# Substitutions in an antibody Fv designed against ribonuclease VapC

The target was ribonuclease VapC from Actinomycetes, a member of a family of bacterial toxins that cleave RNA. Its binding site comprised helical surfaces and neighboring loops.

Target sequence: MRLHDVNVLIYAHRPESQGHEAYRQLIADDISSEQSYAVSDVVINGFLRIATDRRIYRTPTPLSLALAFAEQMRHQPTAVTVAPGPRHWSIVTRLCHEIGATGRDFPDVFLAALAIEHGCEFVTADKGFKRFRGLKVAEV

Starting Fv: VH: QVQLQQSGAELARPGASVKLSCKASGYTFTEYSIQWLKQRPGQGLEWIGAINPEDGSTKFTQKFKDKATLTADKSSTTAYMQLSSLASEDSAVYYCARRTKRRARIDYWGQGTTLTVSS VL: QAVVTQESALTTSPGETVTLTCRSSTGIVGNLHVINWVQEKPDHLFTGLIGGTSNRFPGVPARFSGSLIGDKAALIITGAQTEDEAIYFCALIQAYSAVFGGGTKLTVL

Predicted complex (target, then binder):
Amino acid sequence: MRLHDVNVLIYAHRPESQGHEAYRQLIADDISSEQSYAVSDVVINGFLRIATDRRIYRTPTPLSLALAFAEQMRHQPTAVTVAPGPRHWSIVTRLCHEIGATGRDFPDVFLAALAIEHGCEFVTADKGFKRFRGLKVAEV
Amino acid sequence: QVQLQQSGAELARPGASVKLSCKASGYTFTEYSIQWLKQRPGQGLEWIGAINPEDGSTKFTQKFKDKATLTADKSSTTAYMQLSSLASEDSAVYYCARRTKRRARIDYWGQGTTLTVSS
Amino acid sequence: QAVVTQESALTTSPGETVTLTCRSSTGIVGNLHVINWVQEKPDHLFTGLIGGTSNRFPGVPARFSGSLIGDKAALIITGAQTEDEAIYFCALIQAYSAVFGGGTKLTVL
């Protein structure tokens, strides 16, 4: 079961993104698959924040289109919502100690721990996720 | 040399049942789902249902869920579709096709089985 | 239930480029549709051409390509040949099923 990082959703959504077609195809295939994929509200929230941010984009995604993309990700028959469970905090703590986590690392640690807890393969454009022991990182 | 070989033409009377077969070869049978489709003369393709040969799970369009039964035999690498309570509107060509499970690719098709339902 | 719409018929000549289109009644939201293209030749001979909107299946001639154009999927035949005379179906992929269009009859004269 695959869990997609915020950057993957952004690159699949914004046509000007480098590698856009590959990311679009990956997301389109995963959400139309007979196999389940994971959805995290934290990732969806991060997508909405970035896609609509005037400081990031000269022409940000209009709110209605950003919400429509988010709904398409969230409401497929094979979508499985994942959230921090009983083991999430202990995994966060382990990863923090192993990498010497500071400030900007914590959002990444949170997502890595979420994927590990639920047995997900993590799909990201950020090669820095390979540093997390026990995380299966997908190639794109 | 992926191949889906379907059973021969069937002639049936109204109210009867028929069992169509689809023999798969040239690939690992349990790694792909088998899709079933209907084509009436002068009409397009209508999706009936699918079976996952690995666990036998099935899905159907609502129209066909009480008409069709799908099974698969791993040892013979053969999928089956049984059509029940046959009527004239069931006269059609029926196809099996292979679909990849993760990236839905419908790549190889059987040659079709013609079913004629006549009184 | 989605309805998939295709041109009923198109005519081209050998060597010309022809574009077949496929539109979903539910429209495009974020361009996340997946389309397959299938060729039907006489005597119900079905051959898969394109999966994943743009990926040619093994053995399919390079003159066949697939893409998205606006809110439609397209099958493009670059340099049509007489043997390309066939009916072409698009399929909108759904998680457990597929919705097929009515097919486009391509005539090559």
């Amino acid at each position: 079961m695959r869990l997609h990082d915020v950057n993957v959703l952004i690159y699949a959504h914004r046509p000007e993104s480098q590698g856009h077609e590959a990311y679009r195809q990956l997301i389109a295939d995963d959400i139309s698959s007979e196999q389940s994929y994971a959805v995290s509200d934290v990732v969806i929230n991060g997508f909405l924040r970035i896609a609509t941010d005037r400081r990031i984009y000269r022409t940000p995604t209009p709110l209605s289109l950003a919400l429509a993309f988010a709904e398409q990700m969230r409401h497929q028959p094979t979508a499985v919502t994942v959230a921090p469970g009983p083991r999430h905090w202990s995994i966060v703590t382990r990863l923090c100690h192993e990498i010497g986590a500071t400030g900007r690392d914590f959002p990444d640690v949170f997502l890595a721990a979420l994927a590990i807890e639920h047995g997900c393969e993590f799909v990201t454009a950020d090669k820095g996720f390979k540093r997390f022991r026990g995380l299966k990182v997908a190639e794109v | 040399q992926v191949q889906l070989q379907q059973s021969g033409a069937e002639l049936a009377r109204p109210g009867a049942s028929v069992k169509l077969s689809c023999k798969a070869s040239g690939y690992t049978f349990t790694e792909y789902s088998i899709q079933w489709l209907k084509q009436r003369p002068g009409q397009g393709l209508e999706w009936i249902g699918a079976i996952n040969p690995e666990d036998g799970s099935t899905k159907f369009t609502q129209k066909f869920k009480d008409k069709a039964t799908l099974t698969a035999d791993k040892s013979s690498t053969t999928a089956y579709m049984q059509l029940s309570s046959l009527a004239s509107e069931d006269s059609a060509v029926y196809y099996c096709a292979r679909r990849t499970k993760r990236r839905a690719r419908i790549d190889y098709w059987g040659q079709g089985t013609t079913l004629t339902v006549s009184s | 239930q989605a309805v998939v719409t295709q041109e009923s018929a198109l005519t081209t000549s050998p060597g010309e480029t022809v574009t077949l289109t496929c539109r979903s009644s539910t429209g495009i939201v974020g361009n996340l549709h997946v389309i397959n293209w299938v060729q039907e030749k006489p005597d119900h001979l079905f051959t898969g051409l394109i999966g994943g909107t743009s990926n040619r299946f093994p053995g399919v001639p390079a003159r066949f390509s697939g893409s998205l154009i606006g809110d439609k999927a397209a099958l493009i035949i670059t340099g049509a040949q007489t043997e390309d005379e066939a009916i072409y179906f698009c399929a909108l992929i759904q998680a457990y099923s597929a919705v097929f269009g009515g097919g486009t009859k391509l005539t090559v004269l």

The site centered on a helix bearing target R24, Q25, A28 and D29 and the following loop, with S33, E34 and Q35. Target F69, Q72, P77 and T78 lay alongside. Numbering is sequential within each chain and follows no antibody scheme.

All structures and binding effects described here came from computation, and none was measured. Each round modified the best design so far and was compared with it.

## Round 1: heavy-chain S33D / light-chain I93M

Heavy-chain S33D with light-chain I93M was predicted to diminish binding. In CDR-H1, the serine had hydrogen-bonded to target E34. Aspartate placed a negative charge beside that glutamate, and the salt bridge from heavy-chain R99 to it disappeared. In CDR-L3, methionine only grazed target S32, as isoleucine had. Repulsion was the likelier cause, although the substitutions were not separated. Neither was kept.

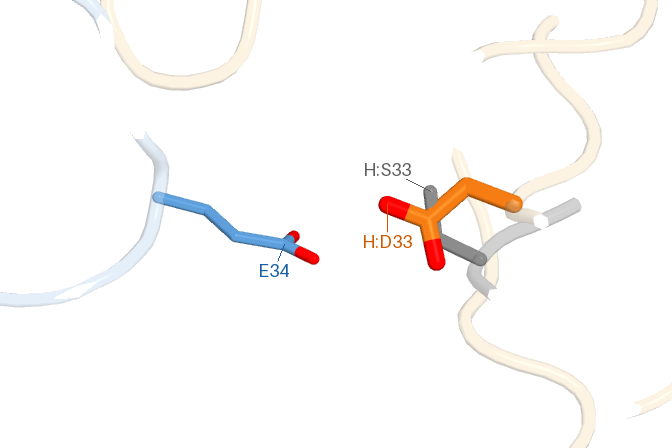
Heavy-chain S33D beside target E34, with the old side chain in gray, the new one in orange and target residues in blue. Dashes in these pictures mark polar contacts in a single prediction; the discussion ignores those that don't recur across predictions.

## Round 2: heavy-chain R105Y

Predicted affinity decreased sharply with heavy-chain R105Y, which was discarded. This CDR-H3 arginine had formed a salt bridge with target D29, whereas the uncharged tyrosine found no lasting partner. Backbone hydrogen bonds to target Q25, S33 and E34 also vanished, suggesting that the salt bridge helped position both chains.

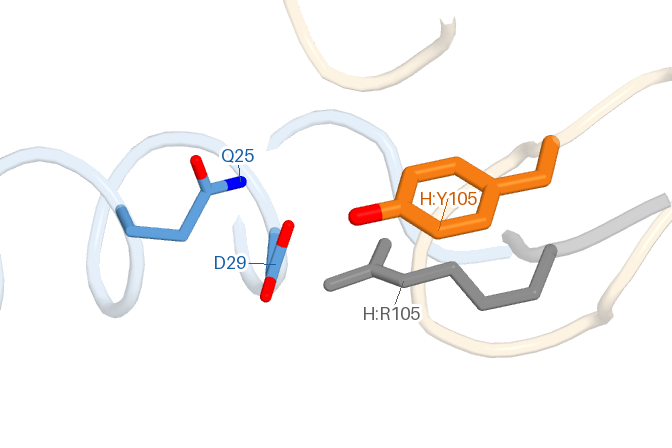
Heavy-chain R105Y with target Q25 and D29.

## Round 3: heavy-chain T100E

Heavy-chain T100E was predicted to boost binding and was carried forward. Neither threonine nor glutamate at this CDR-H3 position made sustained contact with the target. Nearby, heavy-chain Q35 gained a hydrogen bond to target E34 and heavy-chain R99 gained one to the backbone of target S32, while light-chain A95 lost its backbone bond to target E34. The benefit was presumably indirect, perhaps because an acidic residue steadied this strongly basic loop.

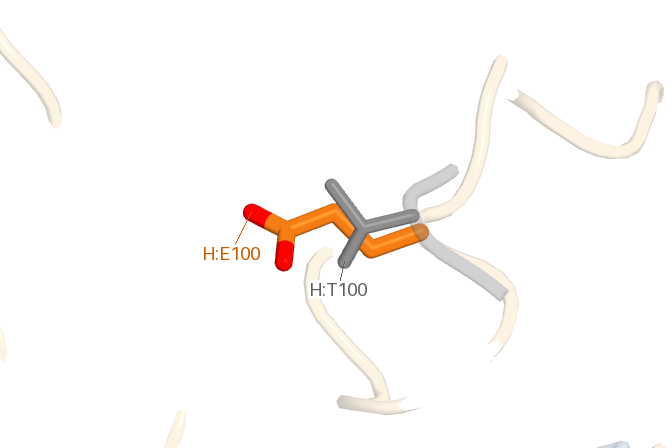
Heavy-chain T100E, with no target residue near enough to be drawn.

## Round 4: light-chain V34R

Light-chain V34R was predicted to be harmful and was dropped. The CDR-L1 valine had rested against target A28 and S32. Arginine kept the A28 contact and formed a salt bridge with target D29, but it also approached the positive charge of target R24. Heavy-chain R102 lost its salt bridge to target D30. The new ion pair apparently did not repay these costs.

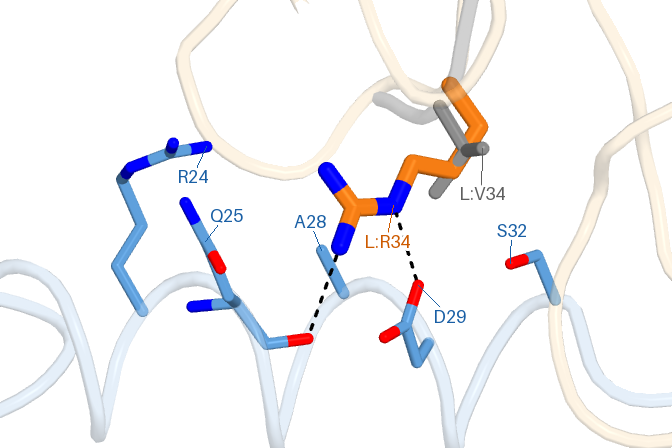
Light-chain V34R with target R24, Q25, A28, D29 and S32.

## Round 5: heavy-chain R102Y

Heavy-chain R102Y left predicted affinity essentially unchanged, and arginine was retained. In CDR-H3, it had paired with target D30 and made a backbone hydrogen bond to target S33, but it also lay against the like-charged target R2. Tyrosine gave up all of these and leaned on target Q35, while light-chain N55 gained a hydrogen bond to target Q25. The gains and losses may have canceled.

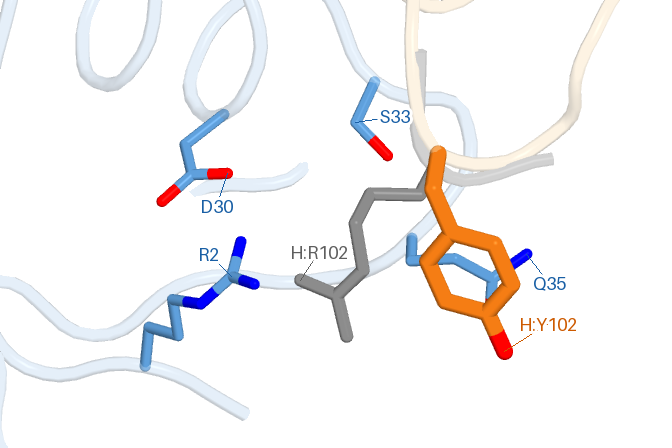
Heavy-chain R102Y with target R2, D30, S33 and Q35.

## Round 6: heavy-chain R105K

Heavy-chain R105K was predicted to diminish binding and was not adopted. Lysine preserved the positive charge but did not maintain the salt bridge to target D29, and heavy-chain R102 lost its pairing with target D30. Charge alone thus seemed insufficient. The longer reach of arginine and its flat guanidinium group, well suited to carboxylates, probably mattered.

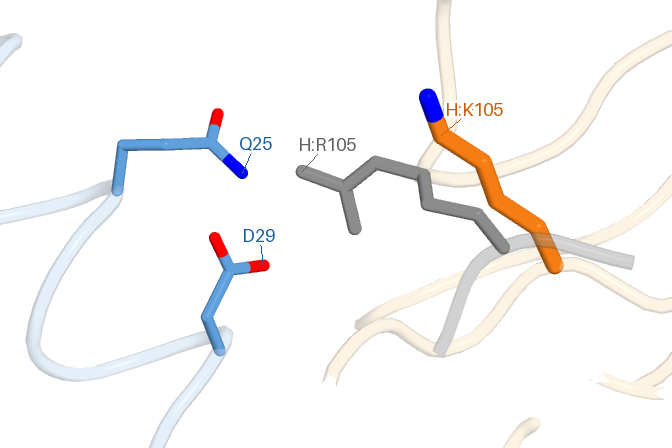
Heavy-chain R105K with target Q25 and D29.

## Round 7: heavy-chain S33D / light-chain G52T

Combining heavy-chain S33D with light-chain G52T caused a large decrease in predicted affinity, and both were rejected. The complex could not be modeled reliably, so new contacts were unknown. Aspartate again replaced a hydrogen-bond partner of target E34, and threonine added bulk where the CDR-L2 glycine had skimmed target R24 and Q25. The steeper decline than in round 1 hinted at crowding there, but the parent designs also differed.

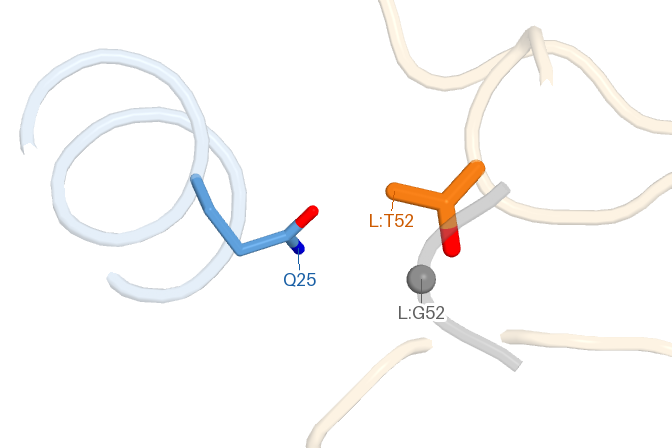
Light-chain G52T beside target Q25.

## Round 8: heavy-chain R105P

Heavy-chain R105P was predicted to be very harmful and was set aside. Proline could not replace the salt bridge to target D29 and made no persistent contact of its own. Heavy-chain R103 also withdrew from target D29, and heavy-chain R102 lost its bridge to target D30. As with tyrosine and lysine, the missing ion pair was a plausible cause, possibly compounded by proline's constraint on the backbone.

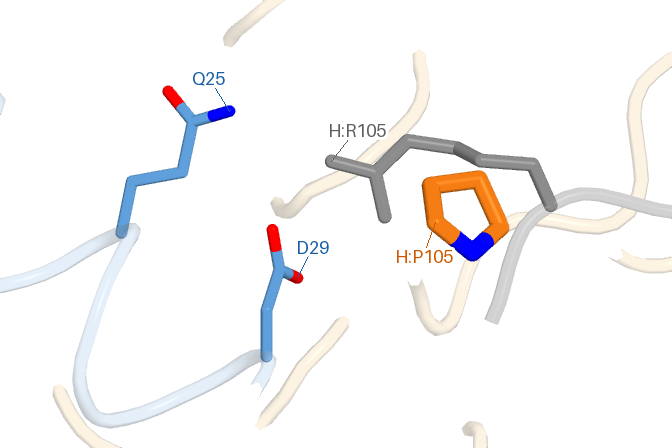
Heavy-chain R105P with target Q25 and D29.

## Round 9: heavy-chain R99T

Predicted affinity decreased with heavy-chain R99T, so arginine stayed. This CDR-H3 residue had lain along target E34, formed a salt bridge with it and hydrogen-bonded to the backbone of target S32. The short, neutral threonine did none of this, and heavy-chain Q35 also released target E34. New contacts elsewhere, including a hydrogen bond from heavy-chain R102 to target Q35, appeared not to compensate.

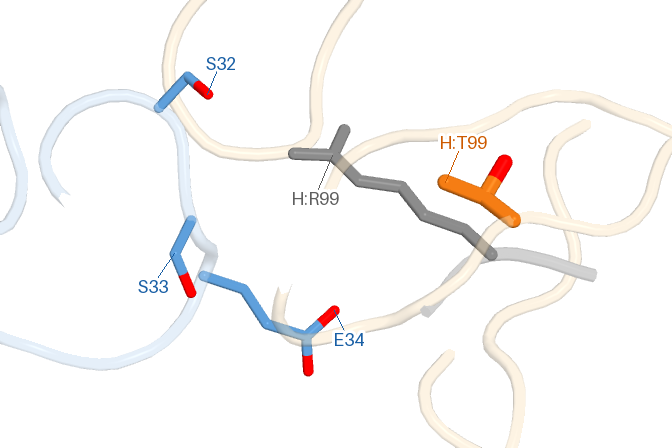
Heavy-chain R99T with target S32, S33 and E34.

## Round 10: heavy-chain S33T/R99L

Heavy-chain S33T/R99L was predicted to diminish binding greatly and was not kept. No dependable binding arrangement emerged. Both original residues had engaged target E34. Threonine retained a hydroxyl but added a methyl group, and leucine offered neither charge nor a side-chain hydrogen-bond donor. Poorer accommodation of the glutamate was a reasonable inference, though the share of each substitution was unknown.

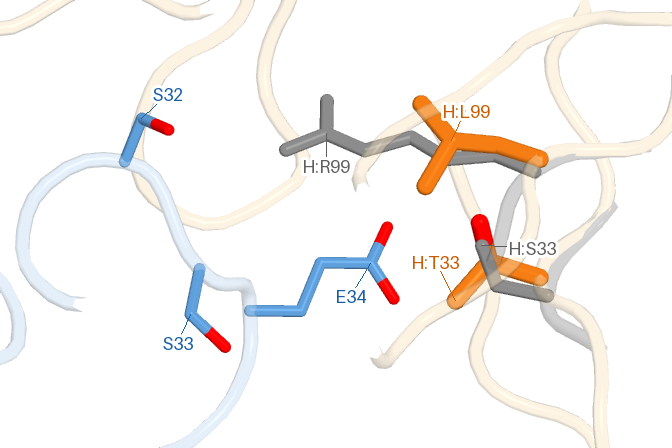
Heavy-chain S33T/R99L, superimposed on the earlier design's pose, with target S32, S33 and E34.

## Round 11: heavy-chain R99Y / light-chain S54D

With heavy-chain R99Y and light-chain S54D, predicted affinity decreased steeply, and the pair was abandoned. The placement of the Fv became uncertain. Tyrosine removed the charge that had complemented target E34. In CDR-L2, aspartate replaced a serine lightly touching target E21 and Q25 and might have been repelled by that glutamate. Either change could have contributed.

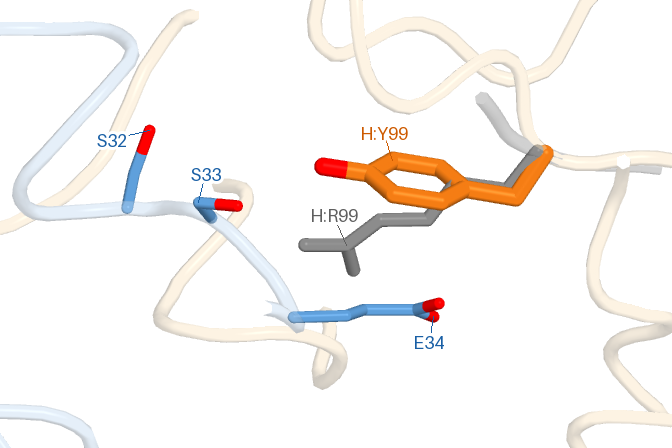
Heavy-chain R99Y, overlaid on the earlier design's pose, with target S32, S33 and E34.

## Round 12: light-chain L32A/I93D

Light-chain L32A/I93D was predicted to be harmful and was not carried forward. The CDR-L1 leucine had covered a largely hydrophobic patch of target I27, I31, F69 and Q72, whereas alanine reached only F69 and Q72. Aspartate lost the isoleucine's marginal contact with target S32, and heavy-chain Q35 no longer bonded to target E34. Reduced hydrophobic burial was a likely factor, but the added charge could also have mattered.

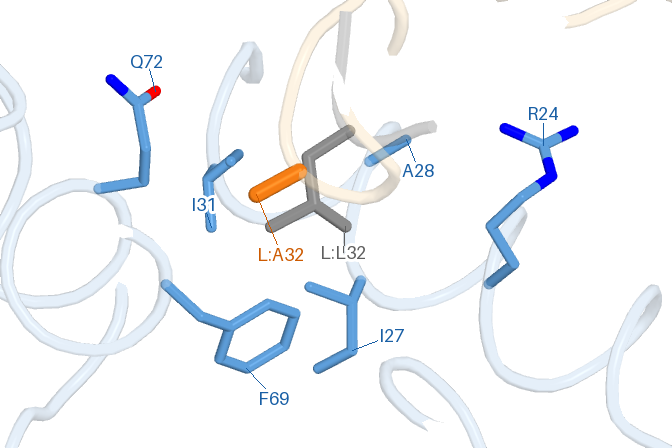
Light-chain L32A with target R24, I27, A28, I31, F69 and Q72.

## Round 13: light-chain A95S

Light-chain A95S was predicted to be harmless but gave no clear gain, so alanine remained. Serine preserved this CDR-L3 position's contact with target P77 and added a hydrogen bond to target T78. Such a bond may yield little when it merely replaces bonds to water.

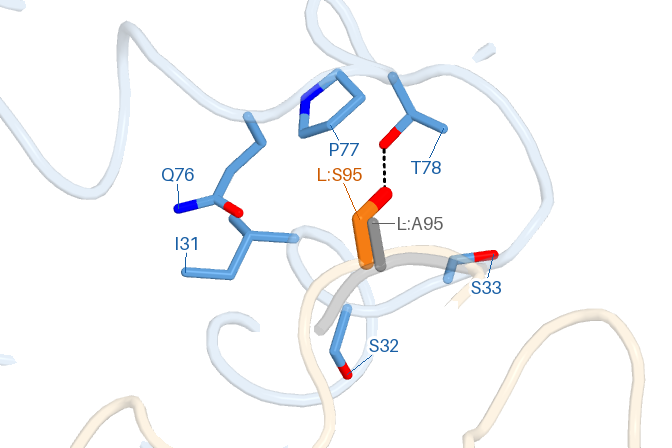
Light-chain A95S with target I31, S32, S33, Q76, P77 and T78.

## Round 14: light-chain A95Q

Light-chain A95Q was predicted to diminish binding and was rejected. Glutamine extended beyond target P77 to touch S32, S33 and T78, and it hydrogen-bonded to target Q76 and the backbone of target I31. CDR-L2 gained hydrogen bonds as well. However, heavy-chain Q35 lost its bond to target E34, and heavy-chain R99 no longer lay snugly against that residue. The larger side chain may have disturbed interactions more valuable than those it added.

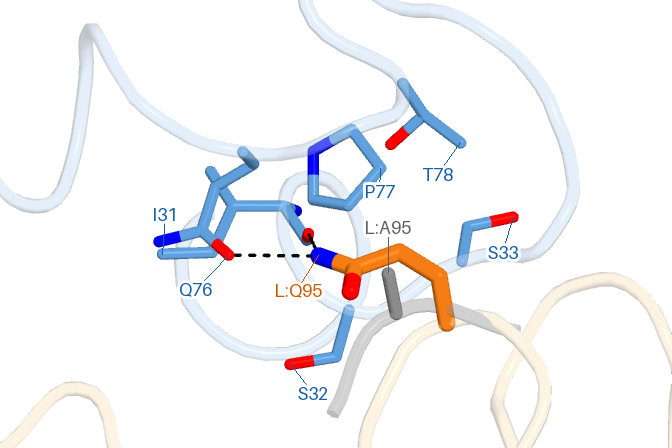
Light-chain A95Q with target I31, S32, S33, Q76, P77 and T78.

## Round 15: heavy-chain R99E / light-chain Y96H

Heavy-chain R99E together with light-chain Y96H was predicted to be highly harmful, and neither was retained. The model gave no trustworthy orientation for the complex. Glutamate reversed the charge that had faced target E34, while histidine supplied a smaller, more polar ring where the CDR-L3 tyrosine had met target P77. Charge repulsion was plausible, but the effect of histidine could not be separated.

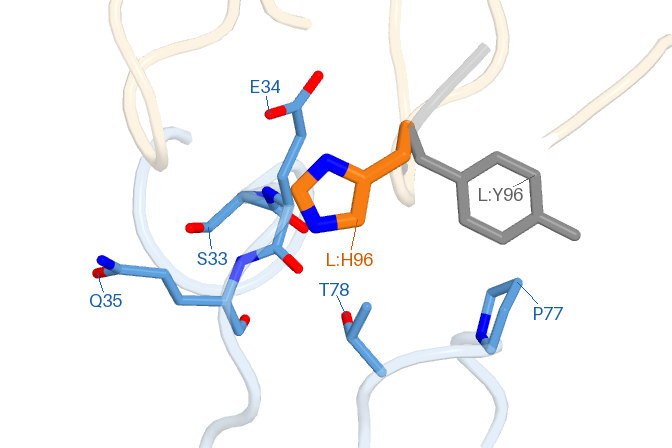
Light-chain Y96H, placed on the earlier design's pose, with target S33, E34, Q35, P77 and T78.

## Round 16: heavy-chain K101V/A104P

Predicted affinity increased with heavy-chain K101V/A104P, and this variant became the best design so far. Valine kept the lysine's backbone hydrogen bonds to target S33 and E34 and added contact with target Q35. Alanine had only brushed target S32, whereas proline settled against both S32 and D29. Heavy-chain R103 lost its contact with target D29. Closer packing and a stiffer CDR-H3 could explain the gain, which could not be assigned to either substitution alone.

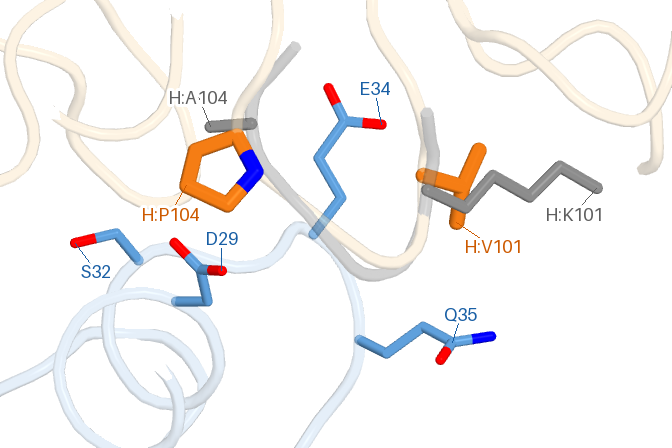
Heavy-chain K101V/A104P with target D29, S32, E34 and Q35.

## Round 17: heavy-chain V101T/P104F

Heavy-chain V101T/P104F was predicted to diminish binding severely and was discarded. Threonine kept the backbone hydrogen bond to target S33 but lost the bond to E34 and the contact with Q35. Phenylalanine, despite its size, left target D29 and scarcely reached S32. Hydrogen bonds from heavy-chain Q35 and R99 to the target loop also disappeared. Together, the substitutions probably altered the shape of CDR-H3.

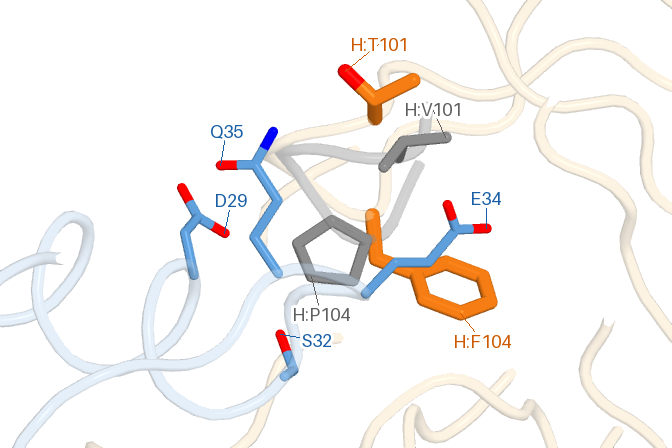
Heavy-chain V101T/P104F with target D29, S32, E34 and Q35.

## Final design

The best design overall carried heavy-chain T100E/K101V/A104P, all in CDR-H3, with the light chain unchanged. Its predicted affinity was far higher than that of the starting Fv, and its interface was modeled with confidence.

Final Fv: VH: QVQLQQSGAELARPGASVKLSCKASGYTFTEYSIQWLKQRPGQGLEWIGAINPEDGSTKFTQKFKDKATLTADKSSTTAYMQLSSLASEDSAVYYCARREVRRPRIDYWGQGTTLTVSS VL: QAVVTQESALTTSPGETVTLTCRSSTGIVGNLHVINWVQEKPDHLFTGLIGGTSNRFPGVPARFSGSLIGDKAALIITGAQTEDEAIYFCALIQAYSAVFGGGTKLTVL

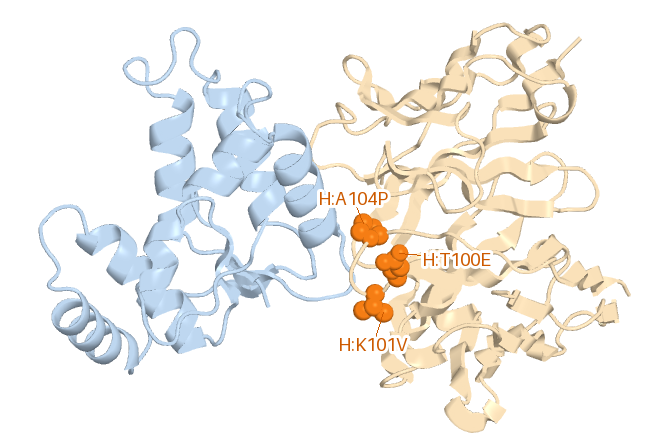
The final complex, with the target in pale blue, the binder in pale orange and side chains that differ from the start as orange spheres.

## What the predictions favored against VapC

The predictions favored arginine opposite the acidic target residues E34 and D29. Heavy-chain R99 paired with E34, supported by hydrogen bonds from the neutral, polar heavy-chain S33 and Q35. Heavy-chain R105 paired with D29, where even lysine fell short. Heavy-chain position 102 was more tolerant, accepting arginine or tyrosine.

Between these anchors, the models preferred a CDR-H3 that fitted closely against the target and bonded through its backbone to target S33 and E34. Compact, nonpolar heavy-chain V101 and P104 served well as a pair, and heavy-chain E100 helped without contacting the target.

On the light chain, the favored arrangement placed hydrophobic L32 over target I27, I31 and F69, and V34 against target A28. A small residue at light-chain 95, alanine or serine, suited the space beside target P77. Light-chain G52 and Y96 were also retained, although neither was varied alone.

The predictions argued against removing either anchoring arginine, placing acidic side chains near target E34, adding positive charge near target R24, or enlarging light-chain 95 to glutamine. Extra contacts brought no predicted benefit when they came at the expense of the network around target E34.